The binder covers a largely helical surface of the lineage-specific thermal regulator protein from the Terrabacteria group. That surface takes in a hydrophobic stretch of the target's C-terminal helix, the start of its first helix, a loop bearing a tyrosine, and a nearby helix that presents an arginine.

Target sequence: MILKLLLERDRYGYEIVKLINQNSGGEYELKEATMYSSVKRLETDGDIEWYWGDESQGGRRKYFRITEKGKSVYARNKSNWEYAKRVLDNLL

The starting design is a minibinder of 93 residues in four helices, with helices 3 and 4 supplying most of the interface.

Starting sequence: GREEQLDYALEEIEEALAEIVEHEGDEKLVKKLLRKVLKYVREVARVVKKVSPKIHRKAKARLEAIVKFHLELMSNKNALRVIRVLEKVLAEQ

Predicted starting complex, target first:
Amino acid sequence: MILKLLLERDRYGYEIVKLINQNSGGEYELKEATMYSSVKRLETDGDIEWYWGDESQGGRRKYFRITEKGKSVYARNKSNWEYAKRVLDNLL
Amino acid sequence: GREEQLDYALEEIEEALAEIVEHEGDEKLVKKLLRKVLKYVREVARVVKKVSPKIHRKAKARLEAIVKFHLELMSNKNALRVIRVLEKVLAEQ
């Protein structure tokens, strides 16, 4: 979820929350606090990093960027999820 | 009713997965949490067979989102352990 969005391009935190909630189709709502704690976990693990954007309107924004480690983690996560999805499809 | 049973089980799964992410170094706790995931995935699998198609689709989509989100945050080791729990419940069908 988060790593896929950052693989596409660097994004600020509010954008990440909006896109995840939009993409869930309303069946799972990611709370903003949960999103920020998850981003912090990914940063701590070295999967993403952040920098201050240089946009002047509305003040500075934190932009998040996937790291090279994060790209490898994404590939693993995608494989694990694709398998888990197949199991869930047969189970439910 | 059955929708409340599903909501409760899904909340327990979500909480257990979040605790695994938080406490990955505590092997005794992780094992306990994996047993809790097993218990409540069994409950979801049992109850979804007895509800309307609309409630079934909603519960399935919610469980998928819960699992997808937390697998992204786990170590590969614990992600595979969660997947094995799902496989175990499927094998019991």

Each round mutates the running best, initially the starting design, and is judged against it. All structures and changes in binding described here come from computation, not measurement.

## Round 1: Leu63 to Trp

Mutating Leu63 to Trp in binder helix 3 makes predicted binding weaker. The leucine rests against target Leu88, and the tryptophan extends that contact to Leu91 and Leu92. Elsewhere, binder Lys60 loses its packing against target Asp89, as does binder Glu72 against target Ile2. The bulky ring may unsettle the helix more than the added hydrophobic contact repays, and Leu63 stays.

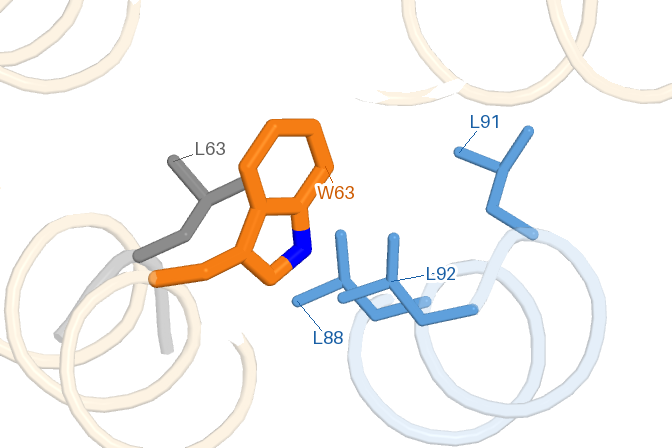
Leu63 to Trp, with the old side chain in gray, the new one in orange, and target Leu88, Leu91 and Leu92 in blue. Here and below, any dashes link polar atoms that lie close in one sampled model; the text counts only contacts that most of the models share.

## Round 2: Leu90 to Met

Leu90 to Met, in binder helix 4, leaves predicted binding about the same. Methionine keeps the leucine's contacts with target Val87 and Asn90 but gives up Leu91, while binder Glu87 picks up target Val87. One hydrophobic side chain seems to stand in for the other, and the mutation is not kept.

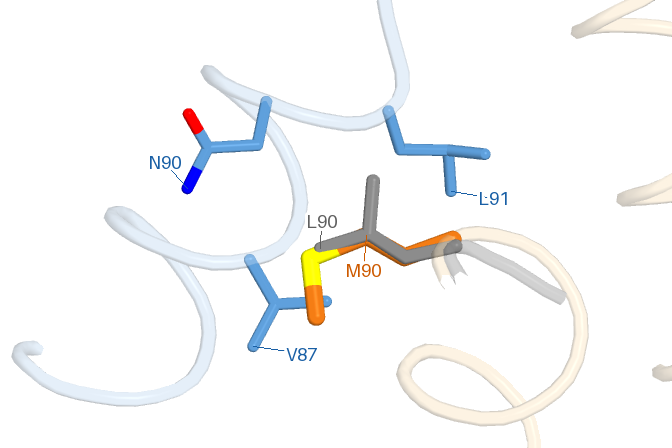
Leu90 to Met beside target Val87, Asn90 and Leu91.

## Round 3: Leu71 to Tyr

Predicted binding is weaker with Leu71 to Tyr in binder helix 3. Leucine lies against target Trp81, whereas tyrosine meets Asn80 instead. Binder Glu64 also leaves target Trp81, and binder Ile83 leaves target Asn80, although contacts form farther along that target helix. The longer ring with its polar tip probably fits this spot less well, so Leu71 remains.

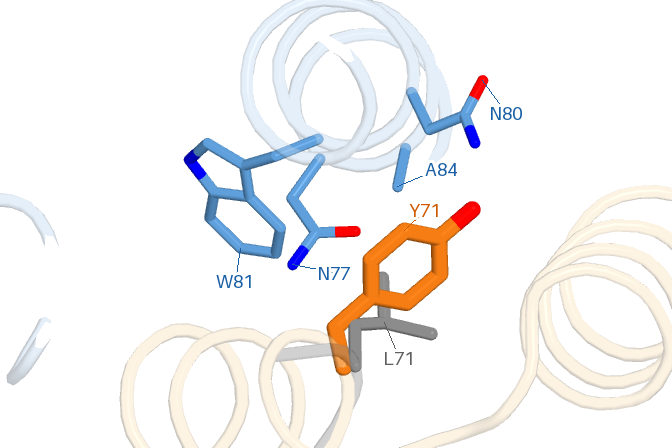
Leu71 to Tyr near target Asn77, Asn80, Trp81 and Ala84.

## Round 4: Lys31 to Glu and Leu90 to Glu

Together, Lys31 to Glu in binder helix 2 and Leu90 to Glu in helix 4 make little difference to predicted binding. Position 31 has no lasting contact with the target in either form. Glu90 retains the leucine's contacts with target Val87, Asn90 and Leu91 and adds a hydrogen bond to Asn90, which may offset its lower hydrophobicity. Neither mutation is carried forward.

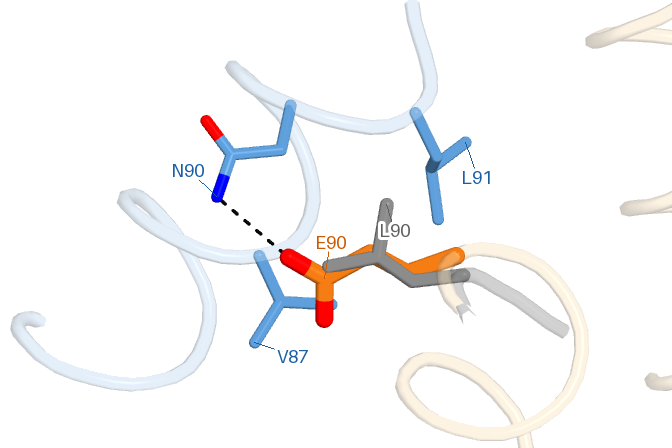
Leu90 to Glu with target Val87, Asn90 and Leu91.

## Round 5: Ala61 to Arg

With Ala61 to Arg in binder helix 3, predicted binding holds steady. Both side chains touch Glu27 in the target loop. Arginine could in principle pair with that carboxylate, but no salt bridge appears, which may be why the charge brings no benefit. Ala61 stays.

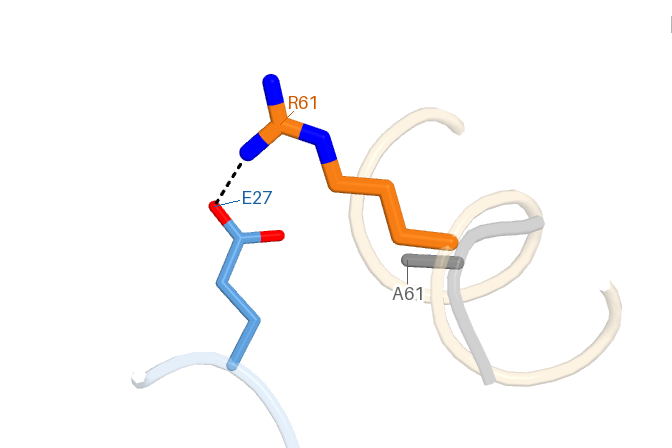
Ala61 to Arg next to target Glu27.

## Round 6: Leu86 to Met

Changing Leu86 to Met in binder helix 4 has no clear effect on predicted binding. Methionine keeps the contact with target Leu88 and also reaches Ala84. Binder Leu80 and Glu87 gain contacts nearby, while binder Leu90 loses target Val87. This looks like a reshuffling of equivalent packing, and the running best is unchanged.

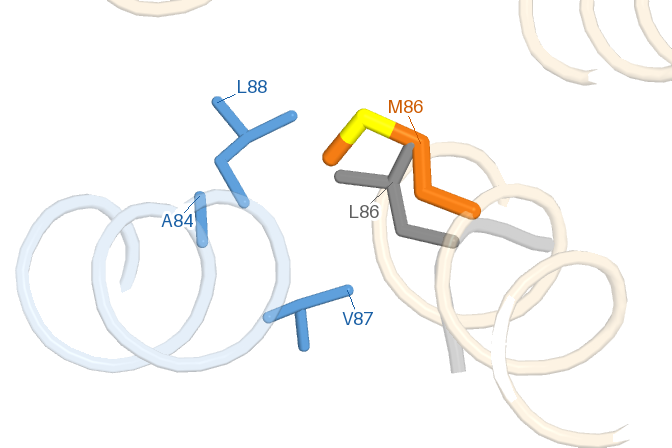
Leu86 to Met beside target Ala84, Val87 and Leu88.

## Round 7: Lys58 to Met

Predicted binding is essentially unchanged by Lys58 to Met in binder helix 3. Either residue only grazes target Glu27, so there is apparently little attraction to lose with the charge and little surface for methionine to cover. Lys58 is retained.

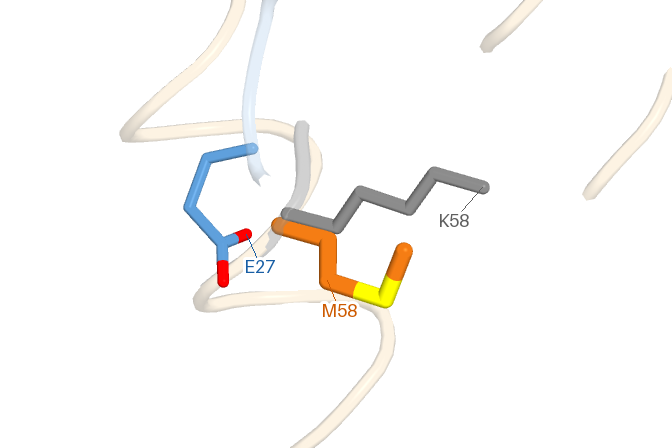
Lys58 to Met near target Glu27.

## Round 8: Ser75 to Tyr and Leu90 to Trp

Pairing Ser75 to Tyr, in the loop before binder helix 4, with Leu90 to Trp gives much the same predicted binding. Serine has no persistent target contact, and tyrosine merely brushes target Arg41 and Asp45. Trp90 keeps target Val87 and Asn90 but loses Leu91. Neither ring seems to find a pocket to fill, and both are dropped.

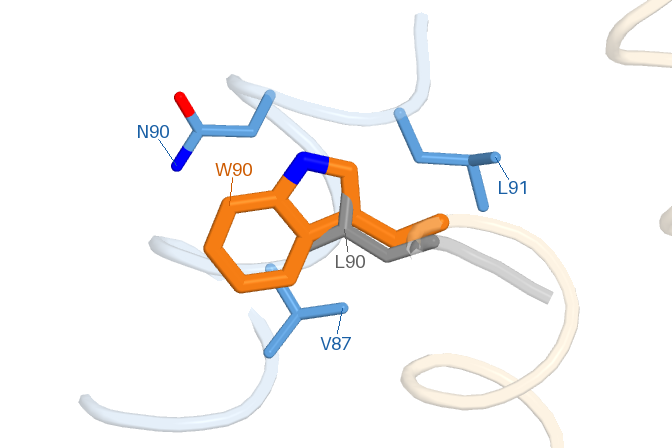
Leu90 to Trp alongside target Val87, Asn90 and Leu91.

## Round 9: Lys68 to Glu and Asn76 to Gln

Lys68 to Glu in binder helix 3, combined with Asn76 to Gln in helix 4, makes predicted binding stronger. Position 68 touches target Met1 and Trp81 before and after. Gln76 preserves the asparagine's hydrogen bond to target Asn80 and its contact with Arg76, and now hydrogen bonds to that arginine too.

Glutamine's extra reach could explain the gain, as could removing a positive charge near a target helix that carries several. The two effects cannot be separated here, and both mutations enter the running best.

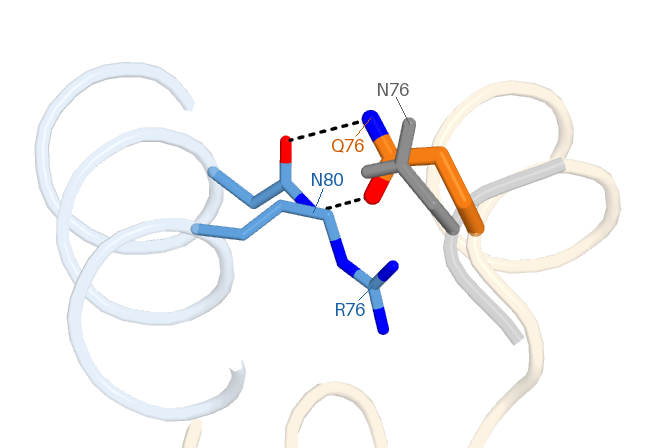
Asn76 to Gln with target Arg76 and Asn80.

## Round 10: Phe69 to Leu

Predicted binding is stronger after Phe69 to Leu in binder helix 3. Phenylalanine touches target Met1, Ile2, Tyr28, Leu30 and Thr34, while leucine keeps only Met1 and Ile2, so the contacts alone do not explain the result. A smaller hydrophobic side chain may sit here with less strain than a rigid ring. Leu69 joins the running best.

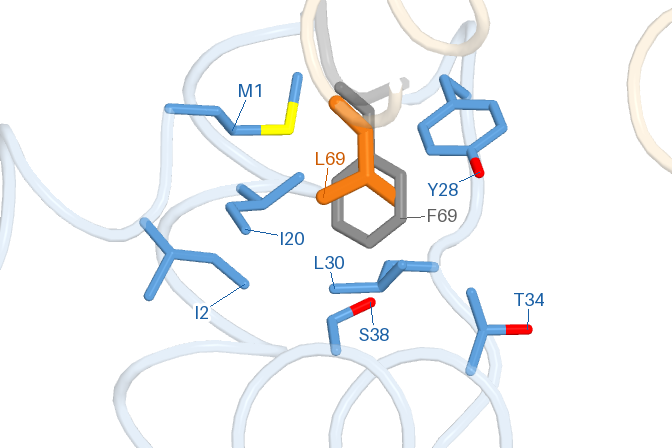
Phe69 to Leu among target residues including Met1, Ile2, Tyr28, Leu30 and Thr34.

## Round 11: Glu68 to Leu

Glu68 to Leu in binder helix 3 leaves predicted binding about level. Leucine trades target Met1 and Trp81 for Lys85, and binder Glu64 shifts its packing from target Trp81 and Lys85 to Leu88. A negative charge at position 68 therefore seems dispensable, though losing the original lysine may still have mattered in round 9. The running best keeps Glu68.

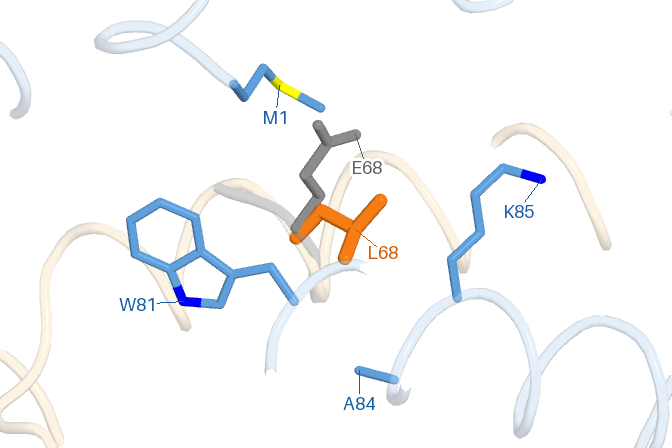
Glu68 to Leu near target Met1, Trp81, Ala84 and Lys85.

## Round 12: Ala65 to Thr

Little changes in predicted binding with Ala65 to Thr in binder helix 3. Alanine sits against target Tyr28, and threonine adds Met1 and Ser24. Meanwhile binder Leu63 parts from target Leu88, and binder Leu71 from target Trp81. The gains and losses plausibly cancel, and Ala65 stays.

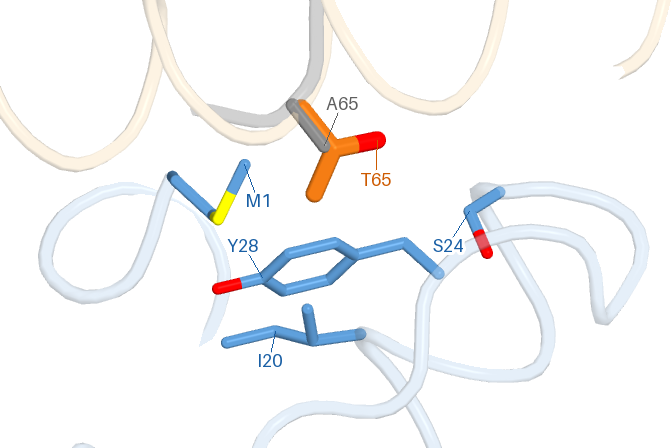
Ala65 to Thr with target Met1, Ile20, Ser24 and Tyr28.

## Round 13: Glu72 to Trp

Mutating Glu72 to Trp, near the end of binder helix 3, makes predicted binding far weaker. Glutamate hydrogen bonds to the backbone of target Met1, Ile2 and Leu3. The start of a helix offers unpaired backbone NH groups and a partial positive charge, a natural setting for a carboxylate.

Tryptophan loses those bonds and lies against target Tyr74, Asn77, Lys78 and Trp81 instead. The new packing apparently cannot replace the cap on the target helix, and the mutation is discarded.

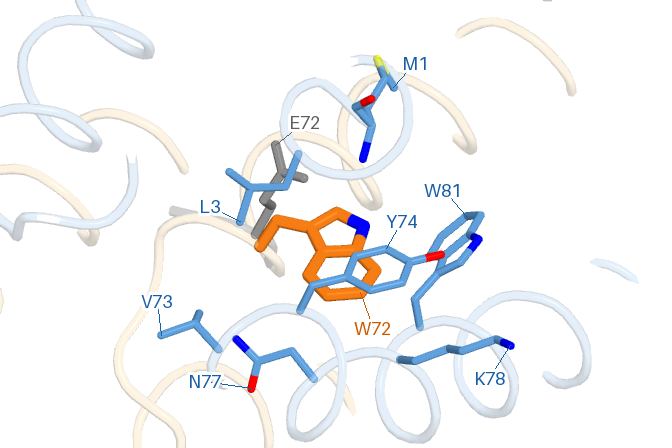
Glu72 to Trp amid target residues including Met1, Leu3, Tyr74, Asn77, Lys78 and Trp81.

## Round 14: Val21 to Trp

Val21 to Trp in binder helix 1 yields stronger predicted binding. Tryptophan preserves the valine's packing and backbone hydrogen bond with target Arg41 and extends to Ser37. A broad ring suits the flat, charged end of an arginine, which may contribute here.

Elsewhere, binder Arg62 and Leu69 gain target Glu27 and Tyr28 respectively, while binder Leu71 loses its packing against target Trp81, as does binder Leu73 against target Arg41. Trp21 is carried forward.

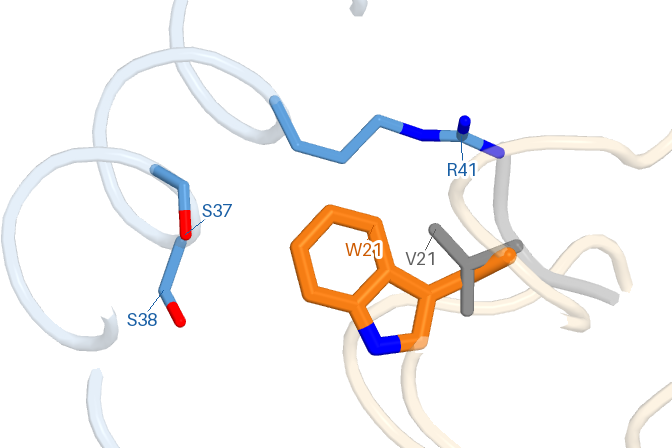
Val21 to Trp beside target Ser37, Ser38 and Arg41.

## Round 15: Glu72 to Tyr

With Glu72 to Tyr in binder helix 3, predicted binding is weaker. Like tryptophan, tyrosine forfeits the hydrogen bonds to the backbone of target Met1, Ile2 and Leu3 and settles against Tyr74, Asn77, Lys78 and Trp81. Binder Gln76 also loses its hydrogen bond to target Arg76. Both aromatic variants point to the helix cap as the likely missing piece, and Glu72 remains.

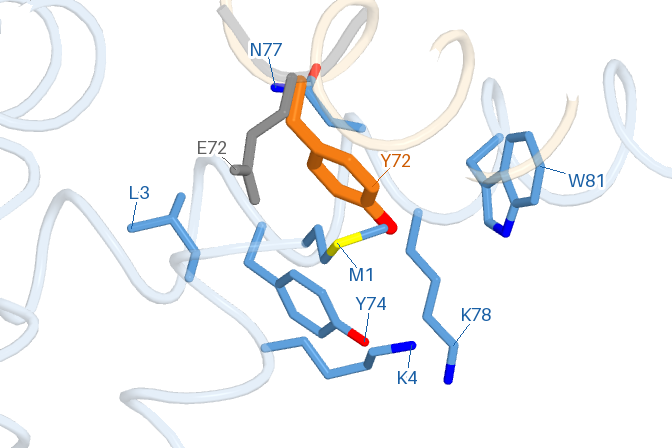
Glu72 to Tyr among target residues including Met1, Leu3, Tyr74, Asn77 and Trp81.

## Round 16: Val67 to Ile

Predicted binding hardly moves with Val67 to Ile in binder helix 3. Both branched side chains contact target Trp81 and Leu88, though binder Leu63 now loses touch with the latter. The extra carbon finds no new partner, suggesting that valine is large enough, and Val67 stays.

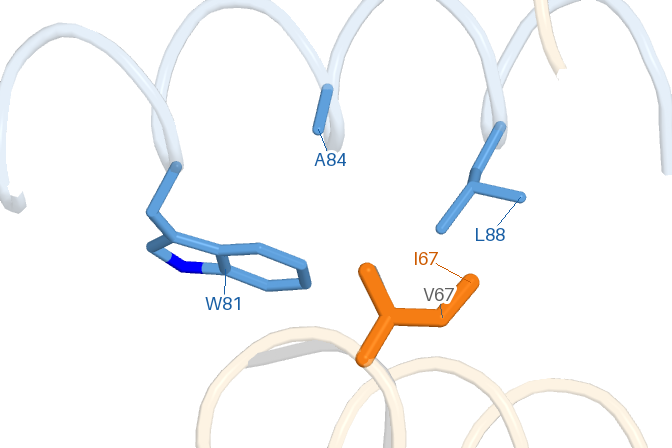
Val67 to Ile next to target Trp81, Ala84 and Leu88.

## Round 17: Met74 to Tyr

Met74 to Tyr, in the loop between binder helices 3 and 4, leaves predicted binding far weaker. Methionine only skims target Arg41 and Arg76, and tyrosine only skims Asn77, so direct contacts do not account for so large a drop.

Next door, binder Leu73 loses its backbone hydrogen bond to target Arg41, and binder Arg62 and Leu69 lose target Glu27 and Tyr28, although contacts with target Asn77 and Trp81 return. The ring may distort the loop and shift helix 3. Met74 is retained.

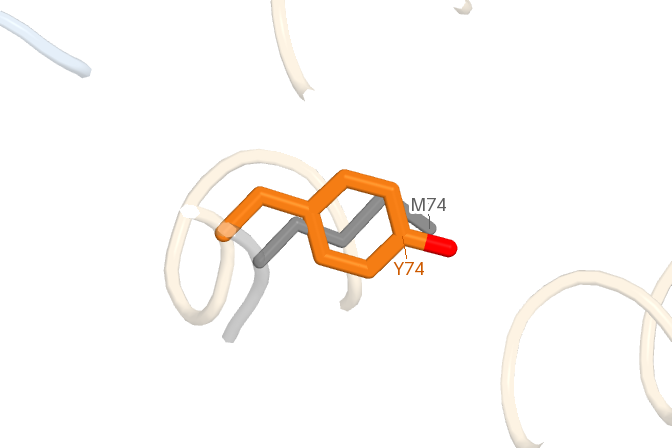
Met74 to Tyr, with no target residue near enough to be drawn.

## Round 18: Leu63 to Val

Changing Leu63 to Val in binder helix 3 keeps predicted binding about where it is. Valine gives up the leucine's contact with target Leu88 and makes only glancing contact with Leu92. Taken with round 1, this suggests that the position tolerates a smaller side chain more readily than a much larger one. The mutation is not adopted.

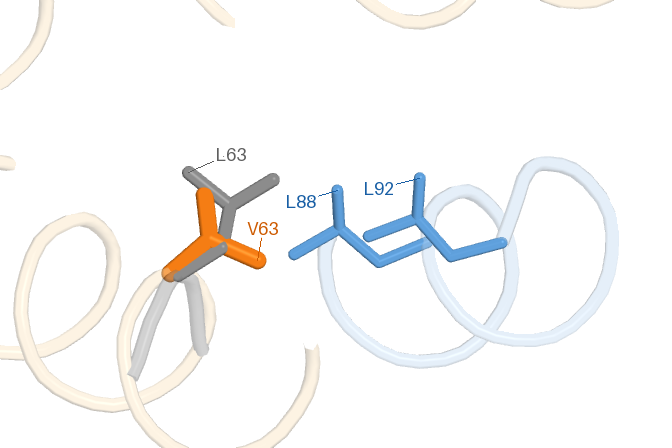
Leu63 to Val near target Leu88 and Leu92.

## Round 19: Trp21 to Val and Leu69 to Tyr

Predicted binding is weaker when Trp21 to Val in binder helix 1 accompanies Leu69 to Tyr in helix 3. Valine keeps target Arg41 but loses Ser37. Tyr69 retains the leucine's contacts with target Met1, Ile2, Tyr28 and Leu30, adds Ile20 and hydrogen bonds to Ser38.

Undoing round 14 could explain the loss by itself, so tyrosine cannot be singled out, although its added contacts do not make up the difference. Neither mutation is kept.

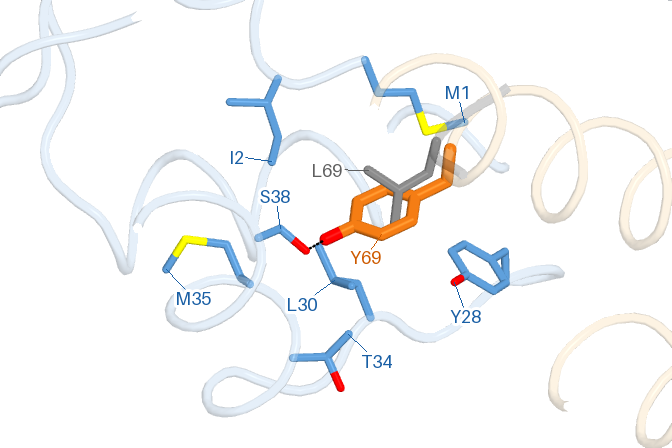
Leu69 to Tyr with target residues including Met1, Ile2, Tyr28, Leu30 and Ser38.

## The resulting design

The overall best is the design from round 14, which carries Val21 to Trp, Lys68 to Glu, Phe69 to Leu and Asn76 to Gln. Its predicted binding is far stronger than that of the starting design, and its interface is modelled with confidence.

Final sequence: GREEQLDYALEEIEEALAEIWEHEGDEKLVKKLLRKVLKYVREVARVVKKVSPKIHRKAKARLEAIVELHLELMSQKNALRVIRVLEKVLAEQ

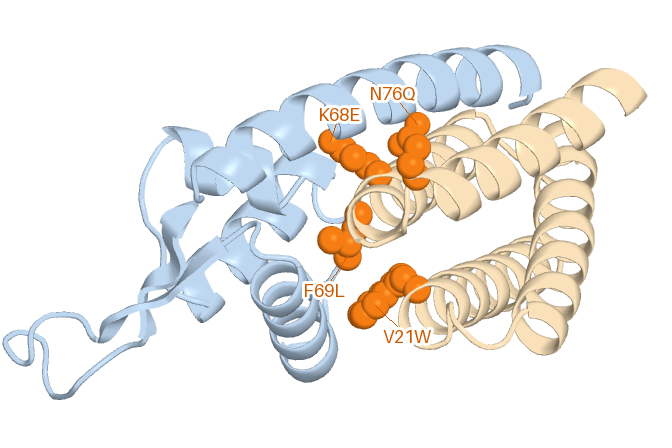
The whole final complex, with the target in pale blue, the binder in pale orange and the side chains that differ from the start as orange spheres.

## What this target wants

The predictions favor a glutamate at binder position 72, placed to cap the backbone of target Met1, Ile2 and Leu3. Beside it they prefer leucine to phenylalanine at position 69, and against target Ser37 and Arg41 they prefer tryptophan to valine at position 21. They also favor binder Glu68 and Gln76 as a pair, with the glutamine hydrogen bonding to target Arg76 and Asn80, although leucine serves about as well at 68.

Along the target's C-terminal helix, modest aliphatic side chains at binder positions 63, 67, 71 and 86 appear sufficient, and position 90 accepts quite varied chemistry. The modelled interface also includes hydrogen bonds from binder Glu14 and Glu87 to target Tyr28 and Tyr83, and salt bridges from binder Glu24, Lys60 and Glu64 to target Arg41, Asp89 and Lys85, respectively. No round mutates those binder residues, so their importance is untested.

The predictions argue against tryptophan or tyrosine at binder position 72, tryptophan at 63 and tyrosine at 71. They strongly favor methionine over tyrosine at 74, even though that loop residue scarcely meets the target. Overall, they favor an intact helix cap and compact hydrophobic side chains along binder helix 3, with added aromatic bulk paying off only at position 21.